Target, a copper-binding protein from unclassified Limnohabitans: MVKFLKPMLSVLVLCGGLSCGMTGMAQTAPQTPQTRSSAAAFTEAEVKKVDLSTGKVTLRHGEIKSLDMPPMTMVFTVKDKSLLQGVVAGDQVRFVVVSENGKLVITELVK

Starting nanobody (VHH): EVQLVESGGGLVQAGGSLRLSCVASGISASLRRAAWYRQPPGNERDWVATITKIMIMYADSVKGRFTVSRDNAKNTLYLQMNSLEPEDTATYYCWDSTTKIWGQGTLVTVSS

The two are predicted to dock like this:
């Protein structure tokens, strides 16, 4: 009786041949919720820096039409330091700024 | 074509004075609503002063030291800078809000 068969178990790992290489540019449409309220003159901005101890925030802001101010990055003082709670660099915010005796003061700032 | 050309920059010692000019040229240039901005080396552009028909405003850091004026006959905006400090070192830009045009800038260097 013949006794030779120890099977060599070569386990070939099945290469899963489903390479869908590249799908899908994710459509990154900016979704801006349309608001019909214009009770306040908000300006869009990106927060660049927050200094809670002095009540100052550096914003990269859009045009401020009421002040004839172009889009730019500058430092603002907030009316109340509580406006900066929970605000960090990189946040997208909306704010209201007013001119008081030649000073620019943020009166509202929201995410 | 509308252009704003700043001039009058240079090297000055701390405590010194400079007068910057911004000349507007082109059909629509007016400088009636205009401003000065500055960009310190390696920093963001900052507001310096604004002039409108009814008011002049200054940033706190320059108030009492800088004066904006305008010569309508020459279509020229001026910035008189007195008591200069090293922190005033920047490229200074003129802005016309009617045409929404920037000038090319003039460098001011204040040595200590």
């Amino acid at each position: 009786m013949v006794k030779f068969l120890k099977p060599m178990l070569s386990v070939l790992v099945l290469c899963g041949g489903l390479s869908c290489g590249m799908t899908g540019m994710a459509q990154t449409a900016p979704q801006t919720p349309q608001t019909r309220s214009s009770a306040a003159a908000f300006t869009e901005a990106e927060v660049k820096k927050v200094d809670l101890s002095t009540g100052k925030v550096t914003l990269r802001h859009g045009e401020i039409k009421s002040l004839d101010m172009p889009p730019m990055t500058m430092v603002f003082t907030v009316k109340d330091k509580s406006l900066l709670q929970g605000v960090v660099a990189g946040d997208q915010v909306r704010f209201v700024v007013v001119s008081e005796n030649g000073k620019l003061v943020i009166t509202e700032l929201v995410k | 074509e509308v252009q704003l050309v700043e001039s009058g920059g240079g090297l000055v010692q701390a405590g010194g004075s400079l007068r910057l000019s911004c000349v507007a040229s082109g059909i629509s240039a007016s400088l009636r609503r205009a401003a000065w901005y500055r960009q310190p080396p390696g920093n963001e552009r900052d507001w310096v002063a604004t002039i409108t028909k009814i008011m002049i405003m200054y940033a706190d850091s320059v108030k009492g030291r800088f004066t904006v004026s305008r010569d309508n006959a020459k279509n020229t905006l001026y910035l008189q800078m007195n008591s200069l400090e090293p922190e005033d070192t920047a490229t200074y830009y003129c802005w016309d809000s009617t045409t929404k045009i920037w000038g090319q800038g003039t460098l001011v260097t204040v040595s200590s």

The site centered on the target's D68–P70 loop, flanked by helical L67 and strand residues including M72, M74 and L104. The binder's framework residues Y37, R45, W47 and W102, with W95 of CDR3, covered a hydrophobic patch formed by target M69, P70, M72, M74 and L104. Residues below are the binder's unless assigned to the target, and numbering is sequential along each chain rather than by an antibody scheme. All structures and binding outcomes were predicted, not measured.

Trial 1 made R33K/Y58R/S97K/K100D. R33 and K100 had formed salt bridges with target D68 and E63, respectively, S97 had rested against target D68, and Y58 had grazed target G102. When modeled, the set appeared to impair binding. No reliable pose emerged. An aspartate near target E63 may have been repelled, although its effect was not isolated.

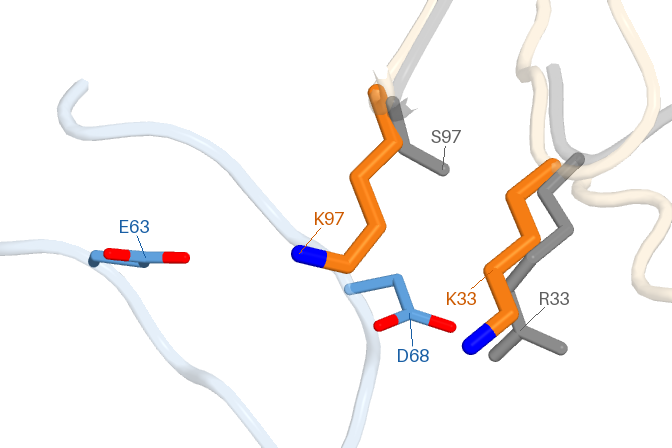
S97K and R33K near target E63 and D68, with old side chains gray, new ones orange and target residues blue. These views use one predicted model apiece and draw its polar contacts as dashes; the text follows the consensus of the predictions, so the two can differ.

Trial 2 applied R33L/W95M/S97N/K100R to the starting design, altering both salt-bridging residues, the serine beside target D68 and the tryptophan lying against target P70. Adding these mutations was predicted to make binding weaker. The binder could not be placed with confidence, possibly because it lacked both the charge at 33 and the ring at 95.

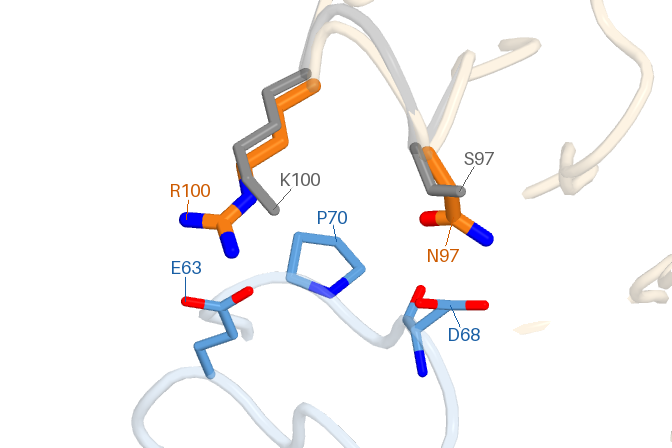
S97N and K100R overlaid on the earlier pose, with target E63, D68 and P70.

Trial 3 tested R33K/S97K, at the two positions that had contacted target D68. Predicted binding deteriorated relative to the start. The pose was uncertain even with two lysines available, suggesting that positive charge alone did not satisfy this aspartate.

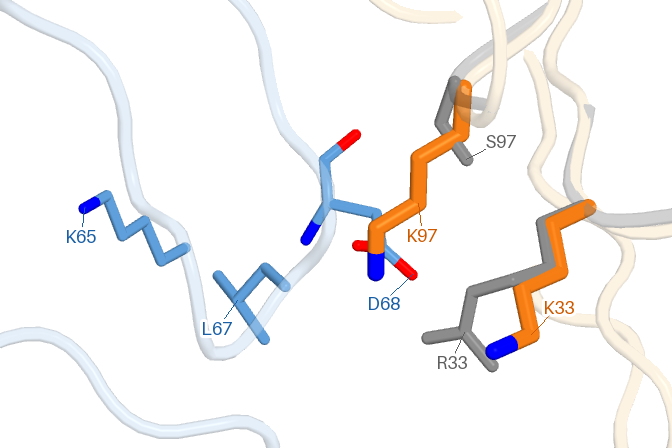
S97K and R33K overlaid on the earlier pose, with target K65, L67 and D68.

Trial 4 introduced R33V/Y58F/S97R/K100Y, replacing residues that had touched target D68, G102 and E63. With these present, the binder's hold was expected to loosen, and the starting design was retained. No dependable pose was obtained, plausibly because both original salt bridges had been removed.

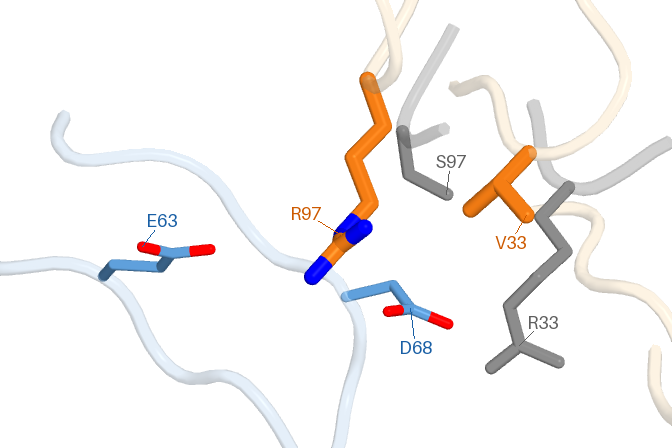
S97R and R33V near target E63 and D68.

Trial 5 made Y58K/S97R, where tyrosine had skimmed target G102 and serine had lain against target D68. Much tighter binding was computed, and this became the best design so far. K58 still only grazed target G102, whereas R97 both packed against target D68 and formed a salt bridge with it. Y37, E44 and W47 gained packing against target M69, T58 and G102, respectively. Arginine's long reach and flat guanidinium group suit a carboxylate, making R97 the likelier contributor. It had not rescued trial 4, however, so any benefit may have depended on keeping R33 or K100.

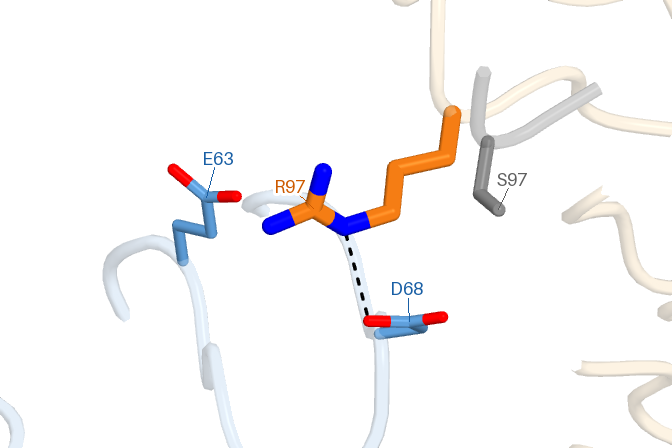
S97R near target E63 and D68.

Trial 6 added S28G/M57R to that design. S28 had made no persistent contact, and M57 in CDR2 had brushed target L67. In the model, the pair appeared to enhance binding, and both were carried forward. G28 remained out of contact, while R57 hydrogen-bonded to the backbone of target L67. Methionine's side chain cannot donate such a bond, which may explain the gain.

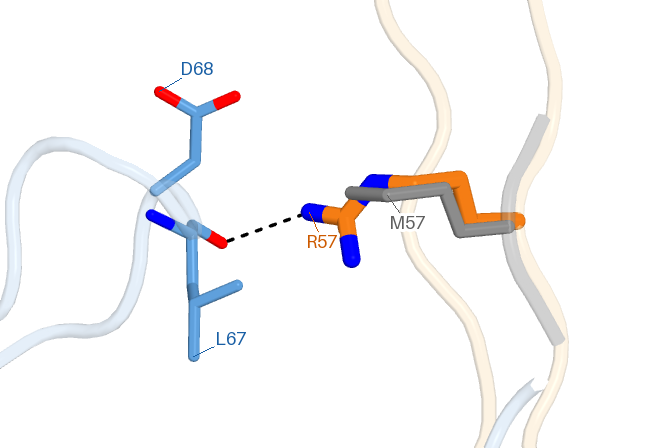
M57R near target L67 and D68.

Trial 7 introduced I54E/K58Y/T98K/T99S. Of the old residues, only K58 had touched the target, lightly, at G102. Adding the set was predicted to make binding tighter, and it became the best design so far. The restored Y58 made the same light contact, the other three made no lasting contact, and D60 lost its packing against target K103. These contacts did not explain the improvement.

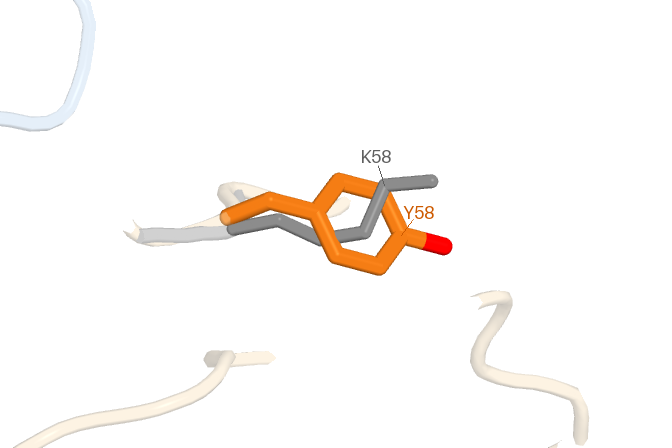
K58Y, with no target residue close enough to be drawn.

Trial 8 tested R57Y/Y58W, replacing the hydrogen-bond donor to target L67 and the tyrosine near target G102. Predicted binding deteriorated sharply. Y57 found no steady partner, and W58 only skimmed target N101, G102 and K103. D60 packed against target K103 instead of G102, E44 lost contact with target T58, and K63 lost a hydrogen bond to the backbone of target N101. The two aromatic replacements apparently cost polar contacts while supplying little packing.

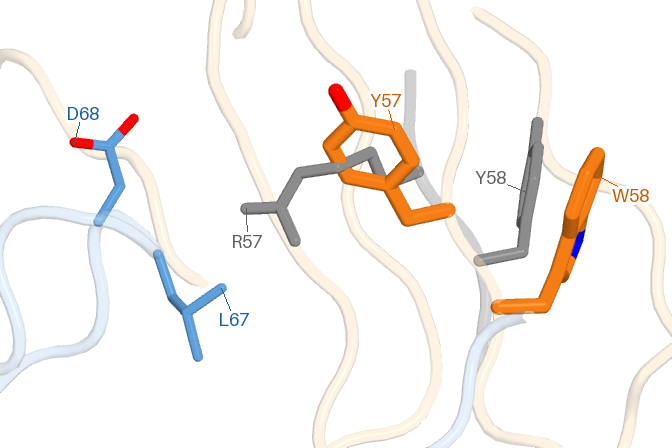
R57Y and Y58W near target L67 and D68.

Trial 9 made R32D/R57M. R32 had lacked a steady contact, whereas R57 had bonded to the backbone of target L67. With this pair present, the binder's hold was expected to loosen greatly. M57 merely brushed target S99, and E44 and D60 lost packing against target V75 and G102, respectively. The missing hydrogen bond may have contributed, as may the loss of positive charge near an acidic part of the target.

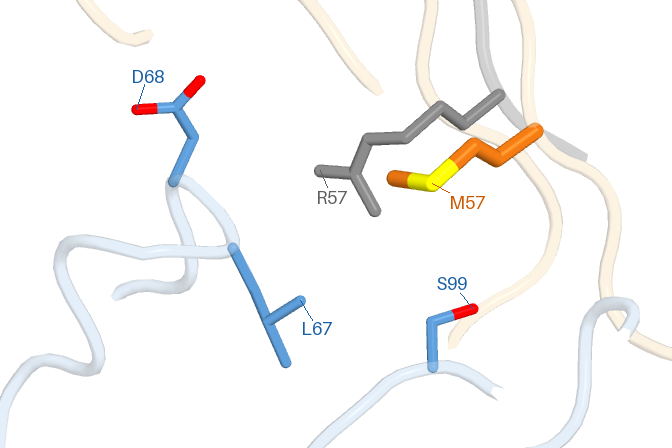
R57M with target L67, D68 and S99.

Trial 10 combined A29S/E54K/M55K/R57M. Among the old residues, only R57 had engaged the target, at L67. Computed binding was essentially unaltered, and the set was not kept. M57 grazed target L67, and the others made no lasting contact. The hydrogen bond thus seemed dispensable in this setting. The added lysines may have compensated electrostatically, or R32D may have caused much of the loss in trial 9.

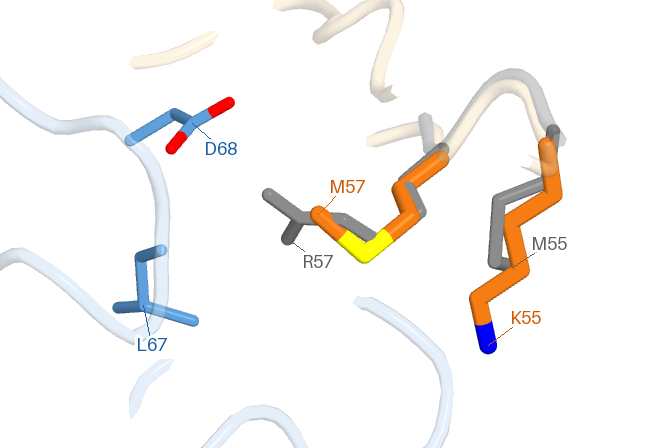
R57M and M55K near target L67 and D68.

Trial 11 introduced A59Y/W95I, where alanine had lightly touched target G102 and tryptophan had covered target P70. As modeled, the pair appeared to impair binding severely. No reliable pose remained. Isoleucine lacks the flat aromatic face that suits a proline ring, and tyrosine may have been too large at 59.

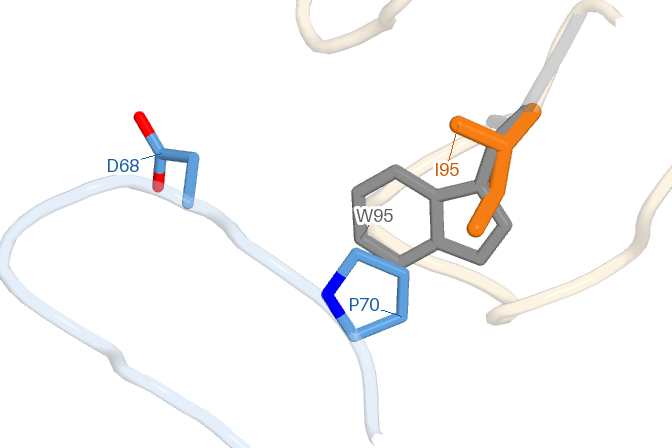
W95I overlaid on the earlier pose, with target D68 and P70.

Trial 12 tested R33F/T50R/T52V/W95Y. In the best design so far, R33, T50 and T52 only grazed target D68, T50 also brushed target L67, and W95 lay against target P70. Adding these mutations was predicted to make binding much weaker. The complex could not be modeled confidently. Keeping an aromatic ring at 95 was not enough here, perhaps because the polar surroundings of target D68 had also been disrupted.

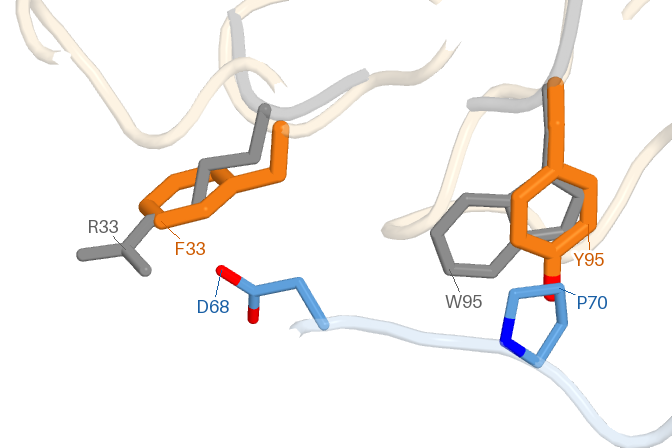
W95Y and R33F overlaid on the earlier pose, with target D68 and P70.

Trial 13 made R33Q/Y58F/W95R/R97M, replacing both arginines at target D68, the tyrosine near target G102 and the tryptophan on target P70. Predicted binding deteriorated markedly. There was no trustworthy pose to inspect, but losing the salt bridge and the aromatic packing together was a likely cause.

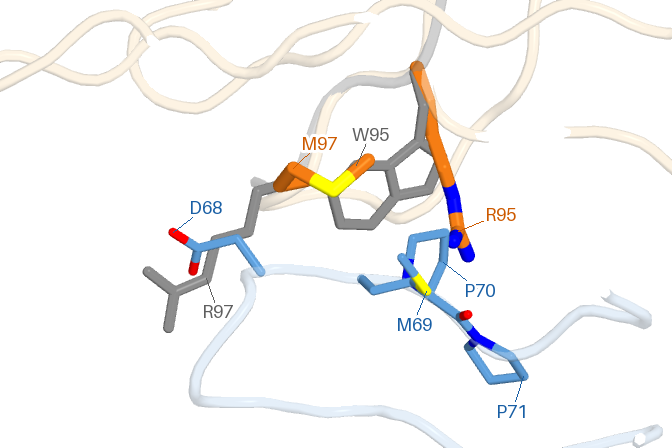
R97M and W95R overlaid on the earlier pose, with target D68, M69, P70 and P71.

Trial 14 introduced A59N/W95N at the positions that had met target G102 and P70. With both asparagines present, the binder's hold was expected to loosen substantially. Its placement became uncertain. A small polar amide was probably a poor cover for proline, although A59N could also have contributed.

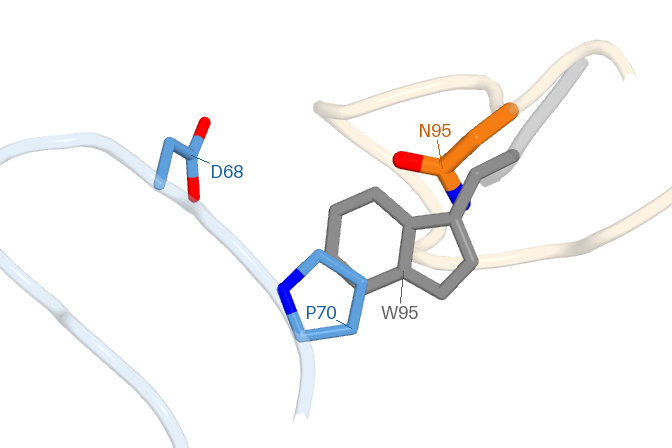
W95N near target D68 and P70.

Trial 15 tested Y58F/A59I, changing two residues that had each skimmed target G102. Far weaker binding was computed. No convincing pose was found, even with W95 intact. A branched side chain at 59 may have hindered the approach of neighboring D60 to target G102, but loss of the tyrosine hydroxyl could not be excluded as a cause.

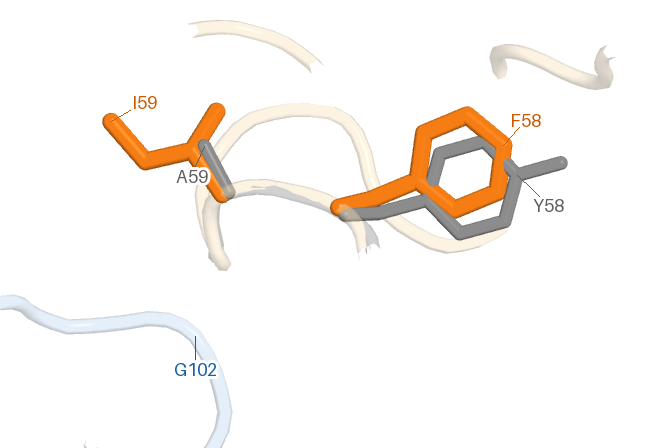
Y58F and A59I overlaid on the earlier pose, with target G102.

Trial 16 made T50E/T52P. Both threonines had bordered target D68, and T50 had also grazed target L67. The modeled pair appeared to impair binding greatly. The pose was unresolved. Glutamate may have repelled target D68, and proline may have distorted the CDR2 backbone.

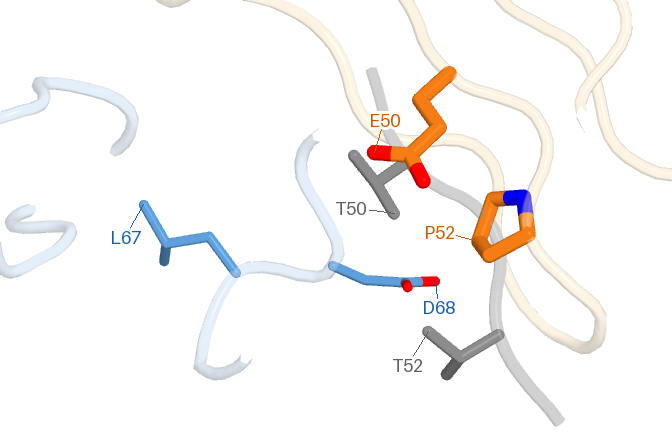
T50E and T52P near target L67 and D68.

Trial 17 combined K53P/E54T/R57L/K98Y. Only R57 had made a steady contact, with the backbone of target L67. Adding the set was predicted to make binding far weaker. No dependable pose resulted. Removal of three positive side chains, including that hydrogen-bond donor, and the backbone constraint of proline were both plausible causes.

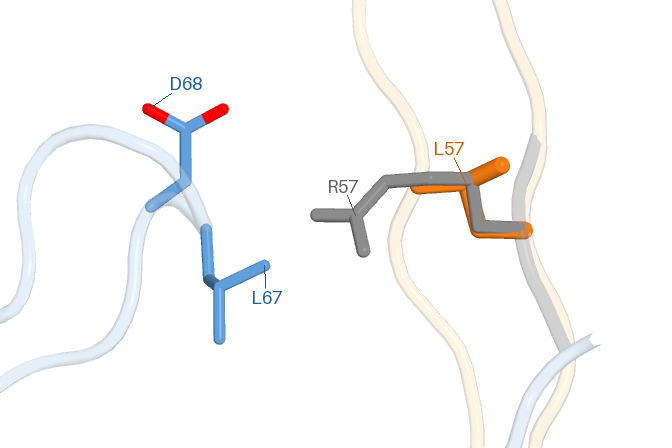
R57L overlaid on the earlier pose, with target L67 and D68.

Trial 18 introduced G28S/A29S/R57M/R97S. G28 and A29 had lacked steady contacts, while R57 and R97 had bonded to target L67 and D68, respectively. Predicted binding deteriorated steeply. The binder shifted, with M57 lying against target L104 and S97 touching target D68 without a salt bridge. W47 gained packing against target M72 and D60 a salt bridge with target K56, but E44 lost target T58 and V75, and R45 lost target M72. Together, the two arginines may have helped to fix the binder's orientation.

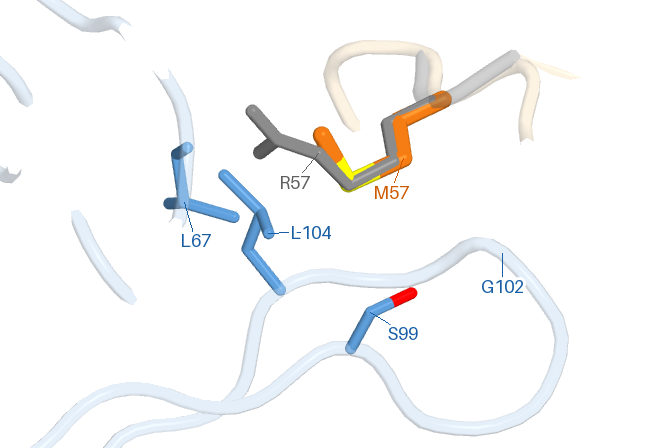
R57M with target L67, S99, G102 and L104, the old binder overlaid on the new pose.

The best design overall came from trial 7 and carried S28G/I54E/M57R/S97R/T98K/T99S, position 58 having returned to tyrosine. It had a confidently modeled interface and was predicted to bind much more tightly than the start.

Final nanobody: EVQLVESGGGLVQAGGSLRLSCVASGIGASLRRAAWYRQPPGNERDWVATITKEMIRYADSVKGRFTVSRDNAKNTLYLQMNSLEPEDTATYYCWDRKSKIWGQGTLVTVSS

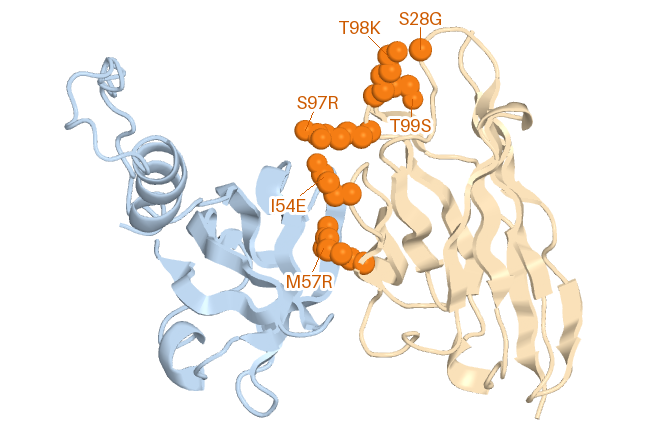
The whole final complex, with the target pale blue, the binder pale orange and side chains that differ from the start as orange spheres.

Overall, the predictions favored an aromatic surface over the target's methionine- and proline-rich patch. Y37, W95 and W102 met target P70, Y37 and R45 met target M72, and W47 covered target M69, M74 and L104. Around this core, E44 packed against target T58, T73 and V75, while D60 and K63 hydrogen-bonded to the target backbone at G102 and N101. The favored designs paired arginine at 97 with target D68 while retaining R33. Arginine at 57 supplied a donor to the backbone of target L67, although methionine was tolerated there in a set that added nearby lysines.

The predictions disfavored variants that replaced R33 or W95, enlarged A59, changed T50 and T52 together, or stripped positive charge from CDR1 and CDR2. Because every trial combined mutations, these preferences for individual positions remained inferences.